Mutational analysis of a nanobody designed against the Smc hinge domain

The target was the hinge domain of the chromosome partition protein Smc from Pyrococcus furiosus.

Target sequence: GIYGTLAELIKVKDEAYALAIEVALGNRADNVVVEDELVAEKAIKYLKEHKLGRLTFLPLNKIKPKHVDSSVGLPAVDVIEYDQKIENAVKFALGDTVIVNSMEEAR

Starting nanobody, numbered sequentially along the chain: EVQLVESGGGLVQPGRSLTLSCAASGFTDGILFTGWYRQAPGKQRELVAAILLGITYYADSVKGRFTISRDNAKNSIYLQMNSLRPEDTALYYCAADSVLSFLEYWGQGTQVTVSS

Computed backbone of the complex, before any changes:
């Protein structure tokens, strides 16, 4: 029922893209992937009861994946590895993200 | 069924270290939450450190001095207590909750006394 944070569950294939993936994930790197919303609800109650701060949960049964609409660049999902069980969470966070490897905009 | 057994308490001098252990058994569906609480005489029980969904949390009064960890192979939860102070004197309890349970489980506690 509990899979871990996106940062723990995603492995970058090539270190050259590690910073780009970190930036693209942003605050979502700490989002916790769980099997369903009941697990998330129980965890939120513990966080509130003990005033432990806030976490965002990604229940696999409720989140909608995103996709690359079109375009120039390398899709972020093509440079990472992850277990297919969590695909919806990964694509929710990175499914519409592309990476530009060169700064051709000298002007 | 579910059992939590604490050990490792004792009398120590200020500035010294102590490691508490909690042996957990009887959990069949994974652990959502595990934590260490403490209660000094005449005071309310307070959360000291916790692991929730693999993420660690600490009370401000122990942050930087205490470390919680879990060893899944041994079904054990640990509290490493460094730089102990007299105000850390308390009865320390291990608590846990499973992923699907609505019940919180508690140990009987282990006494930590920090005194000269």
């Amino acid at each position: 029922g509990i899979y871990g944070t996106l940062a723990e569950l995603i492995k970058v294939k090539d270190e050259a893209y590690a910073l780009a993936i970190e930036v693209a994930l942003g605050n979502r790197a700490d989002n916790v992937v769980v099997e369903d919303e009941l697990v998330a609800e129980k965890a939120i109650k513990y966080l509130k009861e003990h005033k432990l701060g806030r976490l965002t949960f990604l229940p696999l049964n409720k989140i909608k994946p995103k996709h690359v609409d079109s375009s120039v660049g390398l899709p972020a999902v093509d440079v990472i590895e992850y277990d297919q069980k969590i695909e919806n969470a990964v694509k929710f966070a990175l499914g519409d993200t592309v990476i530009v490897n060169s700064m051709e905009e000298a002007r | 069924e579910v059992q939590l057994v604490e050990s490792g308490g004792g009398l120590v001098q200020p500035g010294r270290s102590l490691t508490l252990s909690c042996a957990a058994s009887g959990f069949t569906d994974g652990i959502l939450f595990t934590g260490w609480y403490r209660q000094a005489p005449g005071k309310q029980r307070e959360l000291v450190a916790a692991i929730l969904l693999g993420i660690t949390y600490y009370a401000d009064s122990v942050k930087g001095r205490f470390t919680i960890s879990r060893d899944n192979a041994k079904n054990s939860i640990y509290l490493q207590m460094n730089s102990l102070r007299p105000e850390d004197t308390a009865l320390y309890y291990c608590a846990a909750d499973s992923v699907l349970s609505f019940l919180e489980y508690w140990g009987q506690g282990t006494q930590v006394t920090v005194s000269s």

All structures and outcomes described here were computational predictions, and none was measured in a laboratory.

The first trial put methionine in place of Phe33 in the nanobody's CDR1, valine in place of Leu53 in CDR2 and tryptophan in place of Leu100 in CDR3. The predicted effect was probably negative. Neither this variant nor the starting design could be placed reliably on the target, so no contacts explained the difference. The starting design remained the parent, the best design so far.

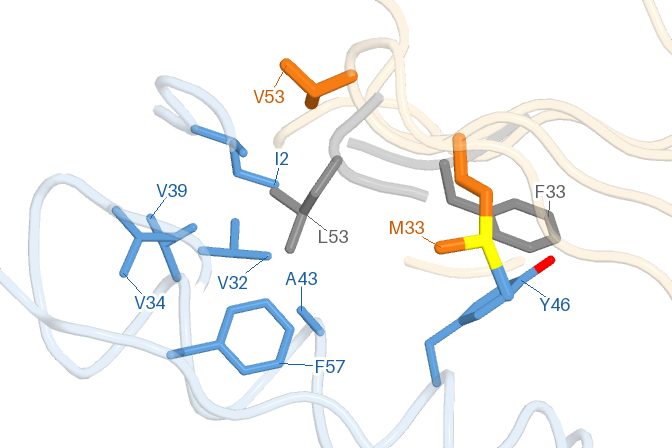
Valine in place of Leu53 and methionine in place of Phe33, with target Ile2, Tyr46 and Phe57 (old side chains gray, new ones orange, target residues blue). Each close-up shows one of several predicted models, with close polar atoms joined by dashes; the text counts only contacts that most of the models share.

The second trial, with asparagine in place of binder Leu52, phenylalanine in place of Leu53 and tyrosine in place of Leu100, was predicted to be deleterious. Adjacent CDR2 leucines gave way to a polar amide and an aromatic ring, but the binding mode stayed uncertain and offered no explanation.

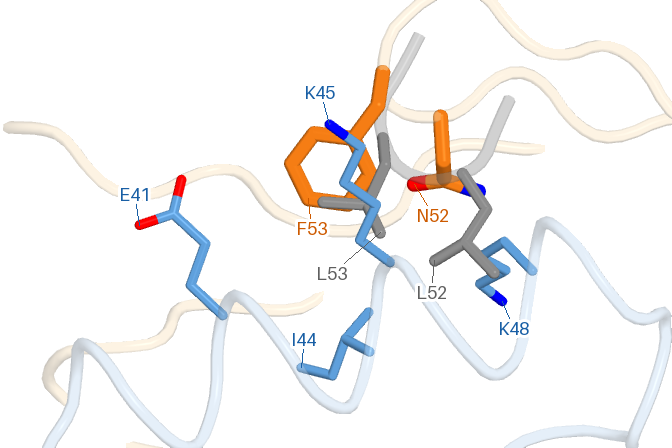
Phenylalanine in place of Leu53 and asparagine in place of Leu52, with target Glu41, Ile44, Lys45 and Lys48.

In the third trial, tryptophan in place of binder Ile31, methionine in place of Ser101 and histidine in place of Glu104 probably lowered the predicted affinity. Adding bulk to CDR1 and CDR3 while removing a negative charge left the interface undefined.

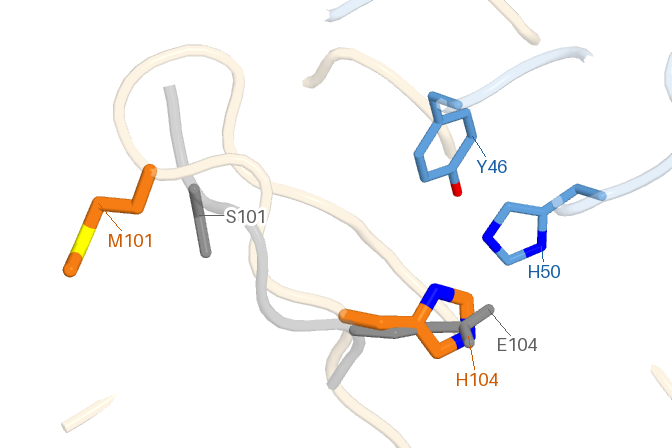
Histidine in place of Glu104 and methionine in place of Ser101, with target Tyr46 and His50.

The fourth trial combined valine in place of binder Leu53 with tryptophan in place of both Val99 and Ser101, and was expected to reduce affinity. Tryptophan can bury much nonpolar surface, yet no dependable arrangement emerged for the heavier CDR3.

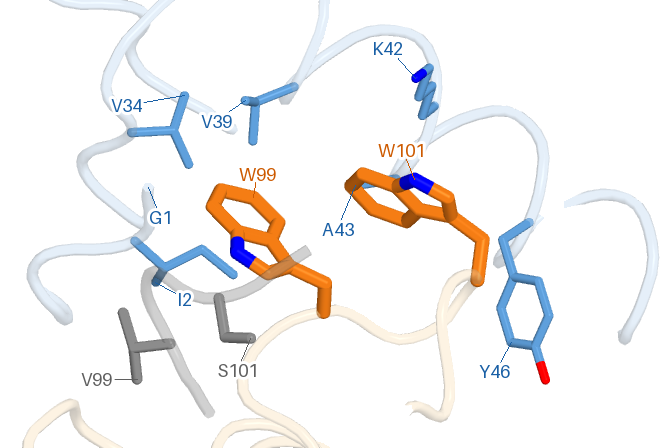
Tryptophan in place of Val99 and Ser101, with target Ile2, Val39, Lys42 and Tyr46.

The fifth trial introduced phenylalanine in place of binder Leu53, asparagine in place of Tyr57 and glycine in place of Ser98. Its predicted effect was probably negative. With the nanobody's position still unresolved, the CDR2 and CDR3 mutations could not be assessed structurally.

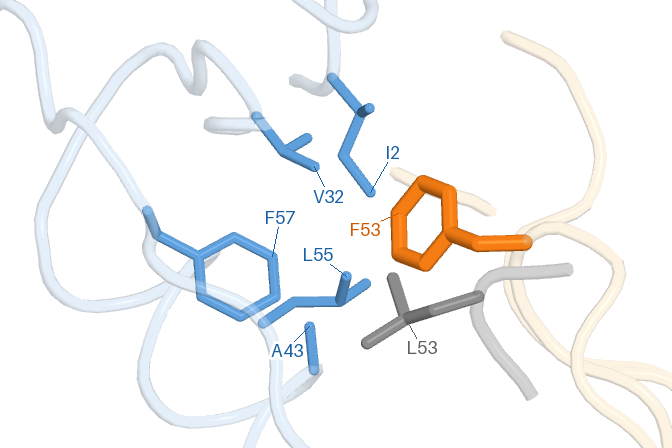
Phenylalanine in place of Leu53, with target Ile2, Val32, Leu55 and Phe57.

Valine in place of binder Leu52, phenylalanine in place of Asp97 and glutamine in place of Ser101 made up the sixth trial, which was predicted, with some doubt, to be deleterious. The variant traded a CDR3 charge for an aromatic ring, and again gave no trustworthy contacts to interpret.

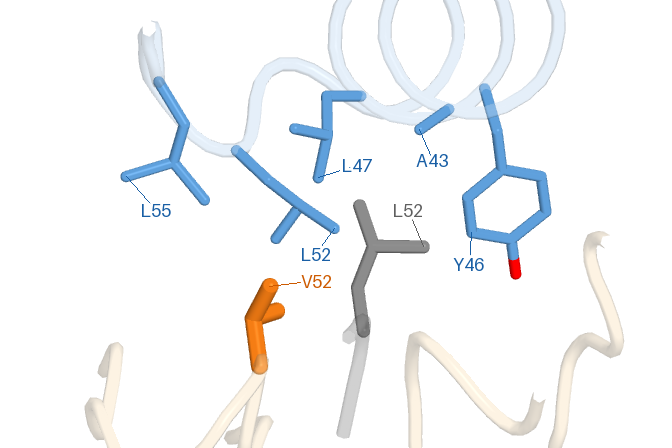
Valine in place of binder Leu52, with target Ala43, Tyr46 and Leu47.

The seventh trial put aspartate in place of binder Gly30, tyrosine in place of Leu100 and valine in place of Leu103. It was predicted to be beneficial and became the parent. A defined binding mode now appeared. Asp30 in CDR1 hydrogen-bonded to the backbone of target Gly1, while Tyr100 in CDR3 lay against target Asp36 and hydrogen-bonded to it. Val103 made no persistent contact. Neither glycine nor leucine offers side-chain hydrogen bonds, so the new polar groups may have helped locate the two loops. Tyr100 had also been present in the second trial, however, and the gain could be assigned only to the combination.

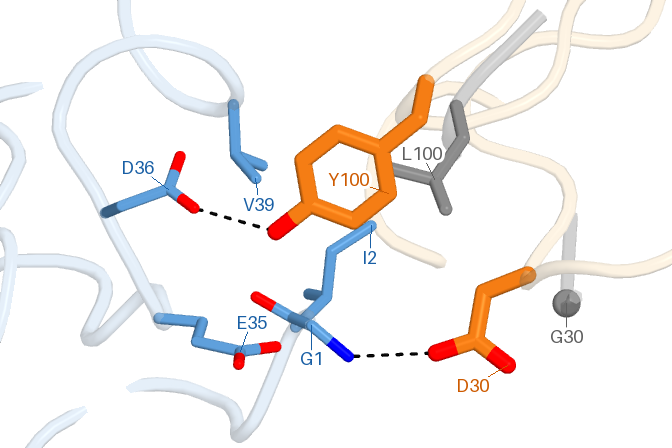
Tyrosine in place of Leu100 and aspartate in place of Gly30, with target Gly1, Ile2, Asp36 and Val39.

The eighth trial, with asparagine in place of binder Leu32, tyrosine in place of Asp97 and aspartate in place of Val99, was expected to reduce affinity greatly. In the parent, Leu32 nestled among target Ile2, Lys42, Ala43 and Tyr46, and Val99 rested on target Val39. Asp97 formed a salt bridge with Lys42 and a hydrogen bond to Tyr46 on the target helix. The variant lost its defined binding mode, plausibly because it both put polar groups on a largely nonpolar surface and removed the lysine's countercharge.

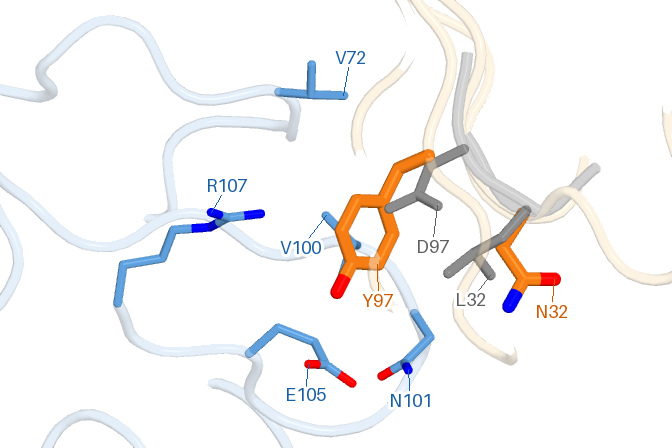
Tyrosine in place of Asp97 and asparagine in place of Leu32, with target Val72, Val100, Glu105 and Arg107.

The ninth trial placed alanine in place of both binder Leu52 and Val99, with leucine in place of Glu104. The predicted effect was strongly negative, and the complex became uncertain. Leu52 had covered Ala43, Tyr46 and Leu47 of the target helix, whereas Val99 had met Val39 and Glu104 had only grazed Tyr46. A methyl group could hardly span the leucine's patch, making position 52 a likely, though unproven, source of the loss.

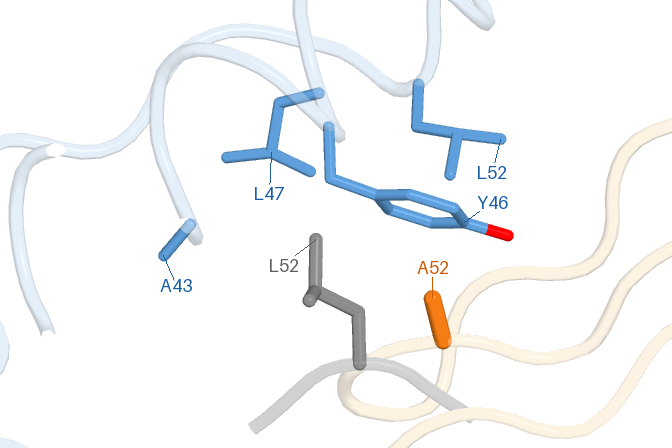
Alanine in place of binder Leu52, with target Ala43, Tyr46, Leu47 and Leu52.

In the tenth trial, tryptophan in place of binder Tyr57 and tyrosine in place of both Asp97 and Val99 were predicted to be deleterious. Tyr57 had leaned on target Leu52, in the loop following the helix, while the CDR3 pair had engaged the helix itself. No reliable contacts replaced these. The larger rings may have crowded the interface, and tyrosine could not preserve the salt bridge to target Lys42.

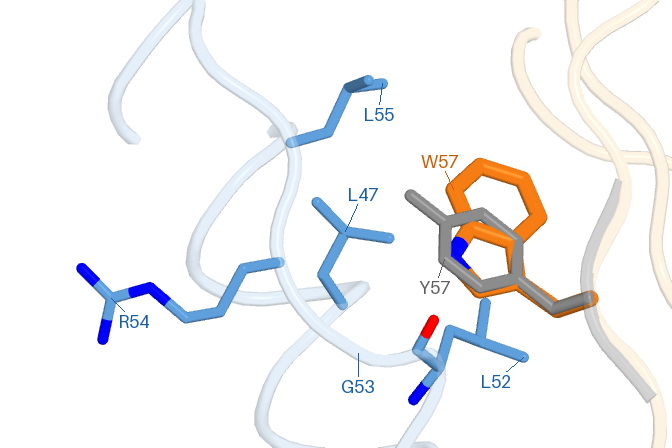
Tryptophan in place of Tyr57, with target Leu47, Leu52, Arg54 and Leu55.

The eleventh trial carried valine in place of binder Leu52, leucine in place of Tyr57 and tryptophan in place of Asp97. Affinity was expected to fall sharply, and the nanobody no longer had a clear position. Valine kept the hydrophobic character of Leu52 but may have been too short to cover the helix, although the lost bonds from Asp97 to target Lys42 and Tyr46 could equally have been responsible.

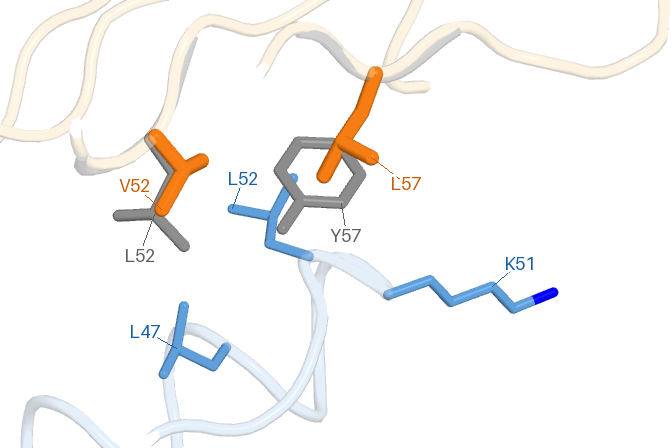
Valine in place of binder Leu52 and leucine in place of Tyr57, with target Leu47, Lys51 and Leu52.

Isoleucine in place of binder Phe33, methionine in place of Tyr57 and valine in place of Asp97 formed the twelfth trial, predicted to be highly deleterious. The Phe33 ring had lain against target Tyr46 and His50, an aromatic surface that isoleucine may have matched less well. The variant gave no credible complex, as with every earlier combination that removed Asp97.

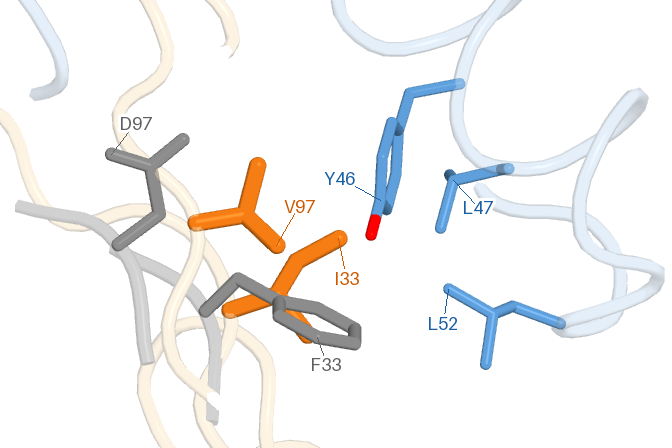
Isoleucine in place of Phe33 and valine in place of Asp97, with target Tyr46, Leu47 and Leu52.

The thirteenth trial introduced lysine in place of binder Leu32, tyrosine in place of Ser98 and methionine in place of Val99, with a large negative predicted effect. The interface became undefined even though Asp97 was retained. Lysine at position 32 would have brought a positive charge into a nonpolar site beside target Lys42. Ser98 had bonded to that residue through its backbone, which bulkier side chains in CDR3 may have displaced.

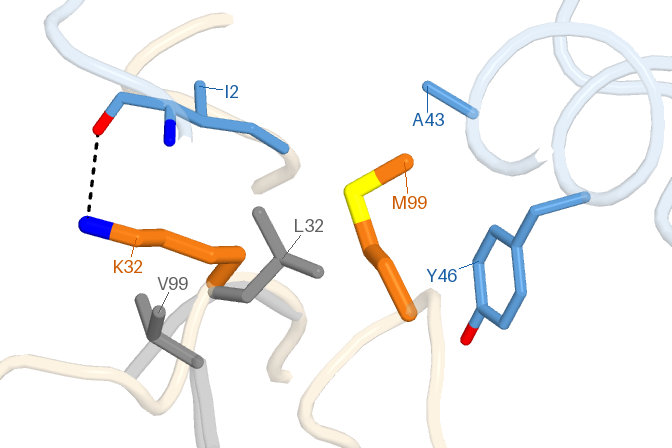
Lysine in place of Leu32 and methionine in place of Val99, with target Ile2, Ala43 and Tyr46.

The fourteenth trial put isoleucine in place of binder Leu53 and asparagine in place of both Ile55 and Tyr57, all in CDR2. It was expected to enhance affinity greatly and became the parent. Ile53 kept the leucine's contacts with target Ile2 and Phe57 but exchanged Ala43 for Val32 and Leu55. Ile55 had simply rested against target Leu55, whereas Asn55 touched both target Leu52 and Leu55 and hydrogen-bonded to the backbone of Leu52 and Arg54. Asn57 replaced the tyrosine's contact with target Leu52 by lying against Lys51 and bonding to the backbone of His50 and Lys51.

Asparagine can both donate and accept hydrogen bonds, which probably suited the exposed backbone at the helix end and in the adjoining loop. Elsewhere, binder Asp30 gained a bond to the backbone of target Ile2, Phe33 reached target Leu52, and Tyr100 reached target Val39, suggesting a closer overall fit. No mutation was tested alone, and Asn57 had not rescued the fifth trial's different combination.

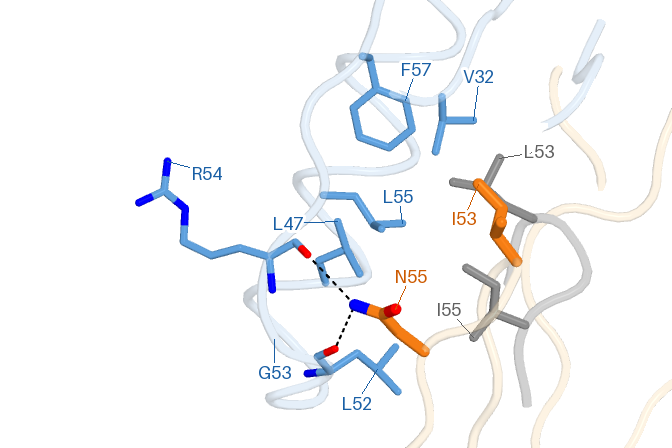
Isoleucine in place of Leu53 and asparagine in place of Ile55, with target Val32, Leu52, Arg54, Leu55 and Phe57.

In the fifteenth trial, glycine in place of binder Ser98, alanine in place of Val99 and proline in place of Phe102 had a slightly positive predicted effect and were carried forward. Gly98 preserved the backbone hydrogen bond to target Lys42, and Ala99, like the valine, touched target Ile2 and Val39. Neither residue at position 102 made lasting contact. These unchanged contacts did not explain the gain, which may have reflected CDR3 conformation. The tolerance of Ala99 here suggested that the ninth trial's loss arose from its other mutations.

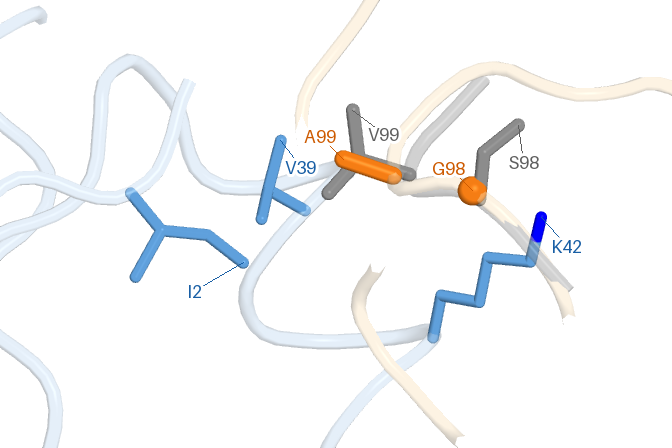
Alanine in place of Val99 and glycine in place of Ser98, with target Ile2, Val39 and Lys42.

The sixteenth trial combined tyrosine in place of both binder Leu52 and Ala99 with isoleucine in place of Thr56, and was predicted to be strongly deleterious. Thr56 had only brushed target Leu52, but the other two residues had sat directly on the target helix. The variant could not be positioned with confidence, perhaps because those sites lacked room for aromatic rings.

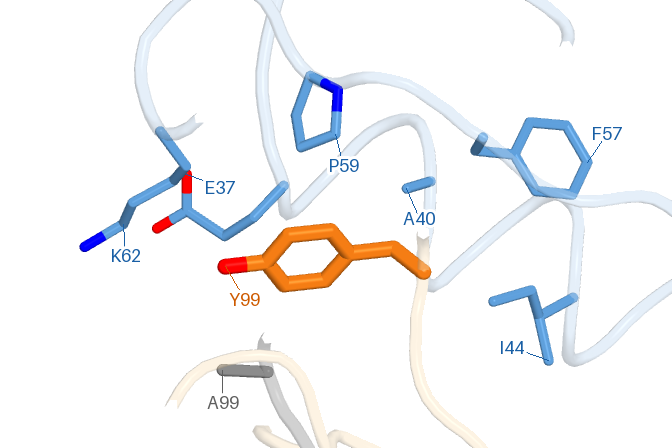
Tyrosine in place of Ala99, with target Glu37, Ala40, Ile44 and Phe57.

The best design overall came from the fifteenth trial and also carried the mutations of the seventh and fourteenth. Its predicted binding was far better than that of the starting nanobody, and its interface was modelled with moderate confidence.

Final sequence: EVQLVESGGGLVQPGRSLTLSCAASGFTDDILFTGWYRQAPGKQRELVAAILIGNTNYADSVKGRFTISRDNAKNSIYLQMNSLRPEDTALYYCAADGAYSPVEYWGQGTQVTVSS

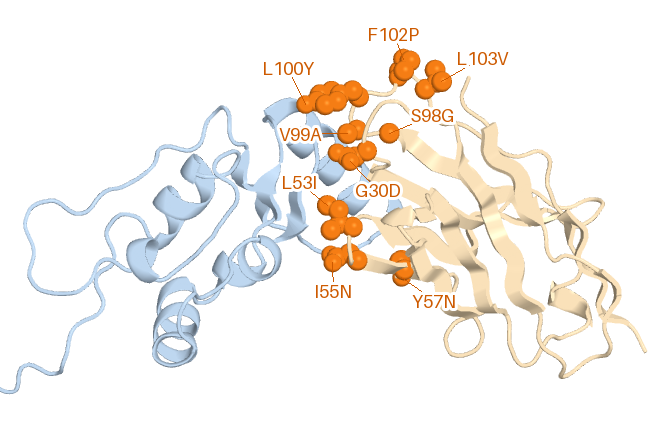
The final complex, with the target pale blue, the nanobody pale orange and side chains differing from the start as orange spheres.

Taken together, the predictions favored a hydrophobic center bordered by polar contacts. Binder Leu32 and Leu52 supplied aliphatic cover for the target helix around Ala43, Phe33 set an aromatic ring against target Tyr46 and His50, and Ile53 reached target Val32, Leu55 and Phe57. Around them, the preferred binder residues were aspartate at 97 for target Lys42 and Tyr46, aspartate at 30 for the backbone of target Gly1 and Ile2, tyrosine at 100 for target Asp36, and asparagines at 55 and 57 for the target backbone between His50 and Arg54. Small residues sufficed at binder positions 98 and 99. Although mutations were always assessed in groups, the predictions argued against removing Asp97, making position 32 polar or charged, shrinking or enlarging binder Leu52, and placing bulky side chains at 98 or 99.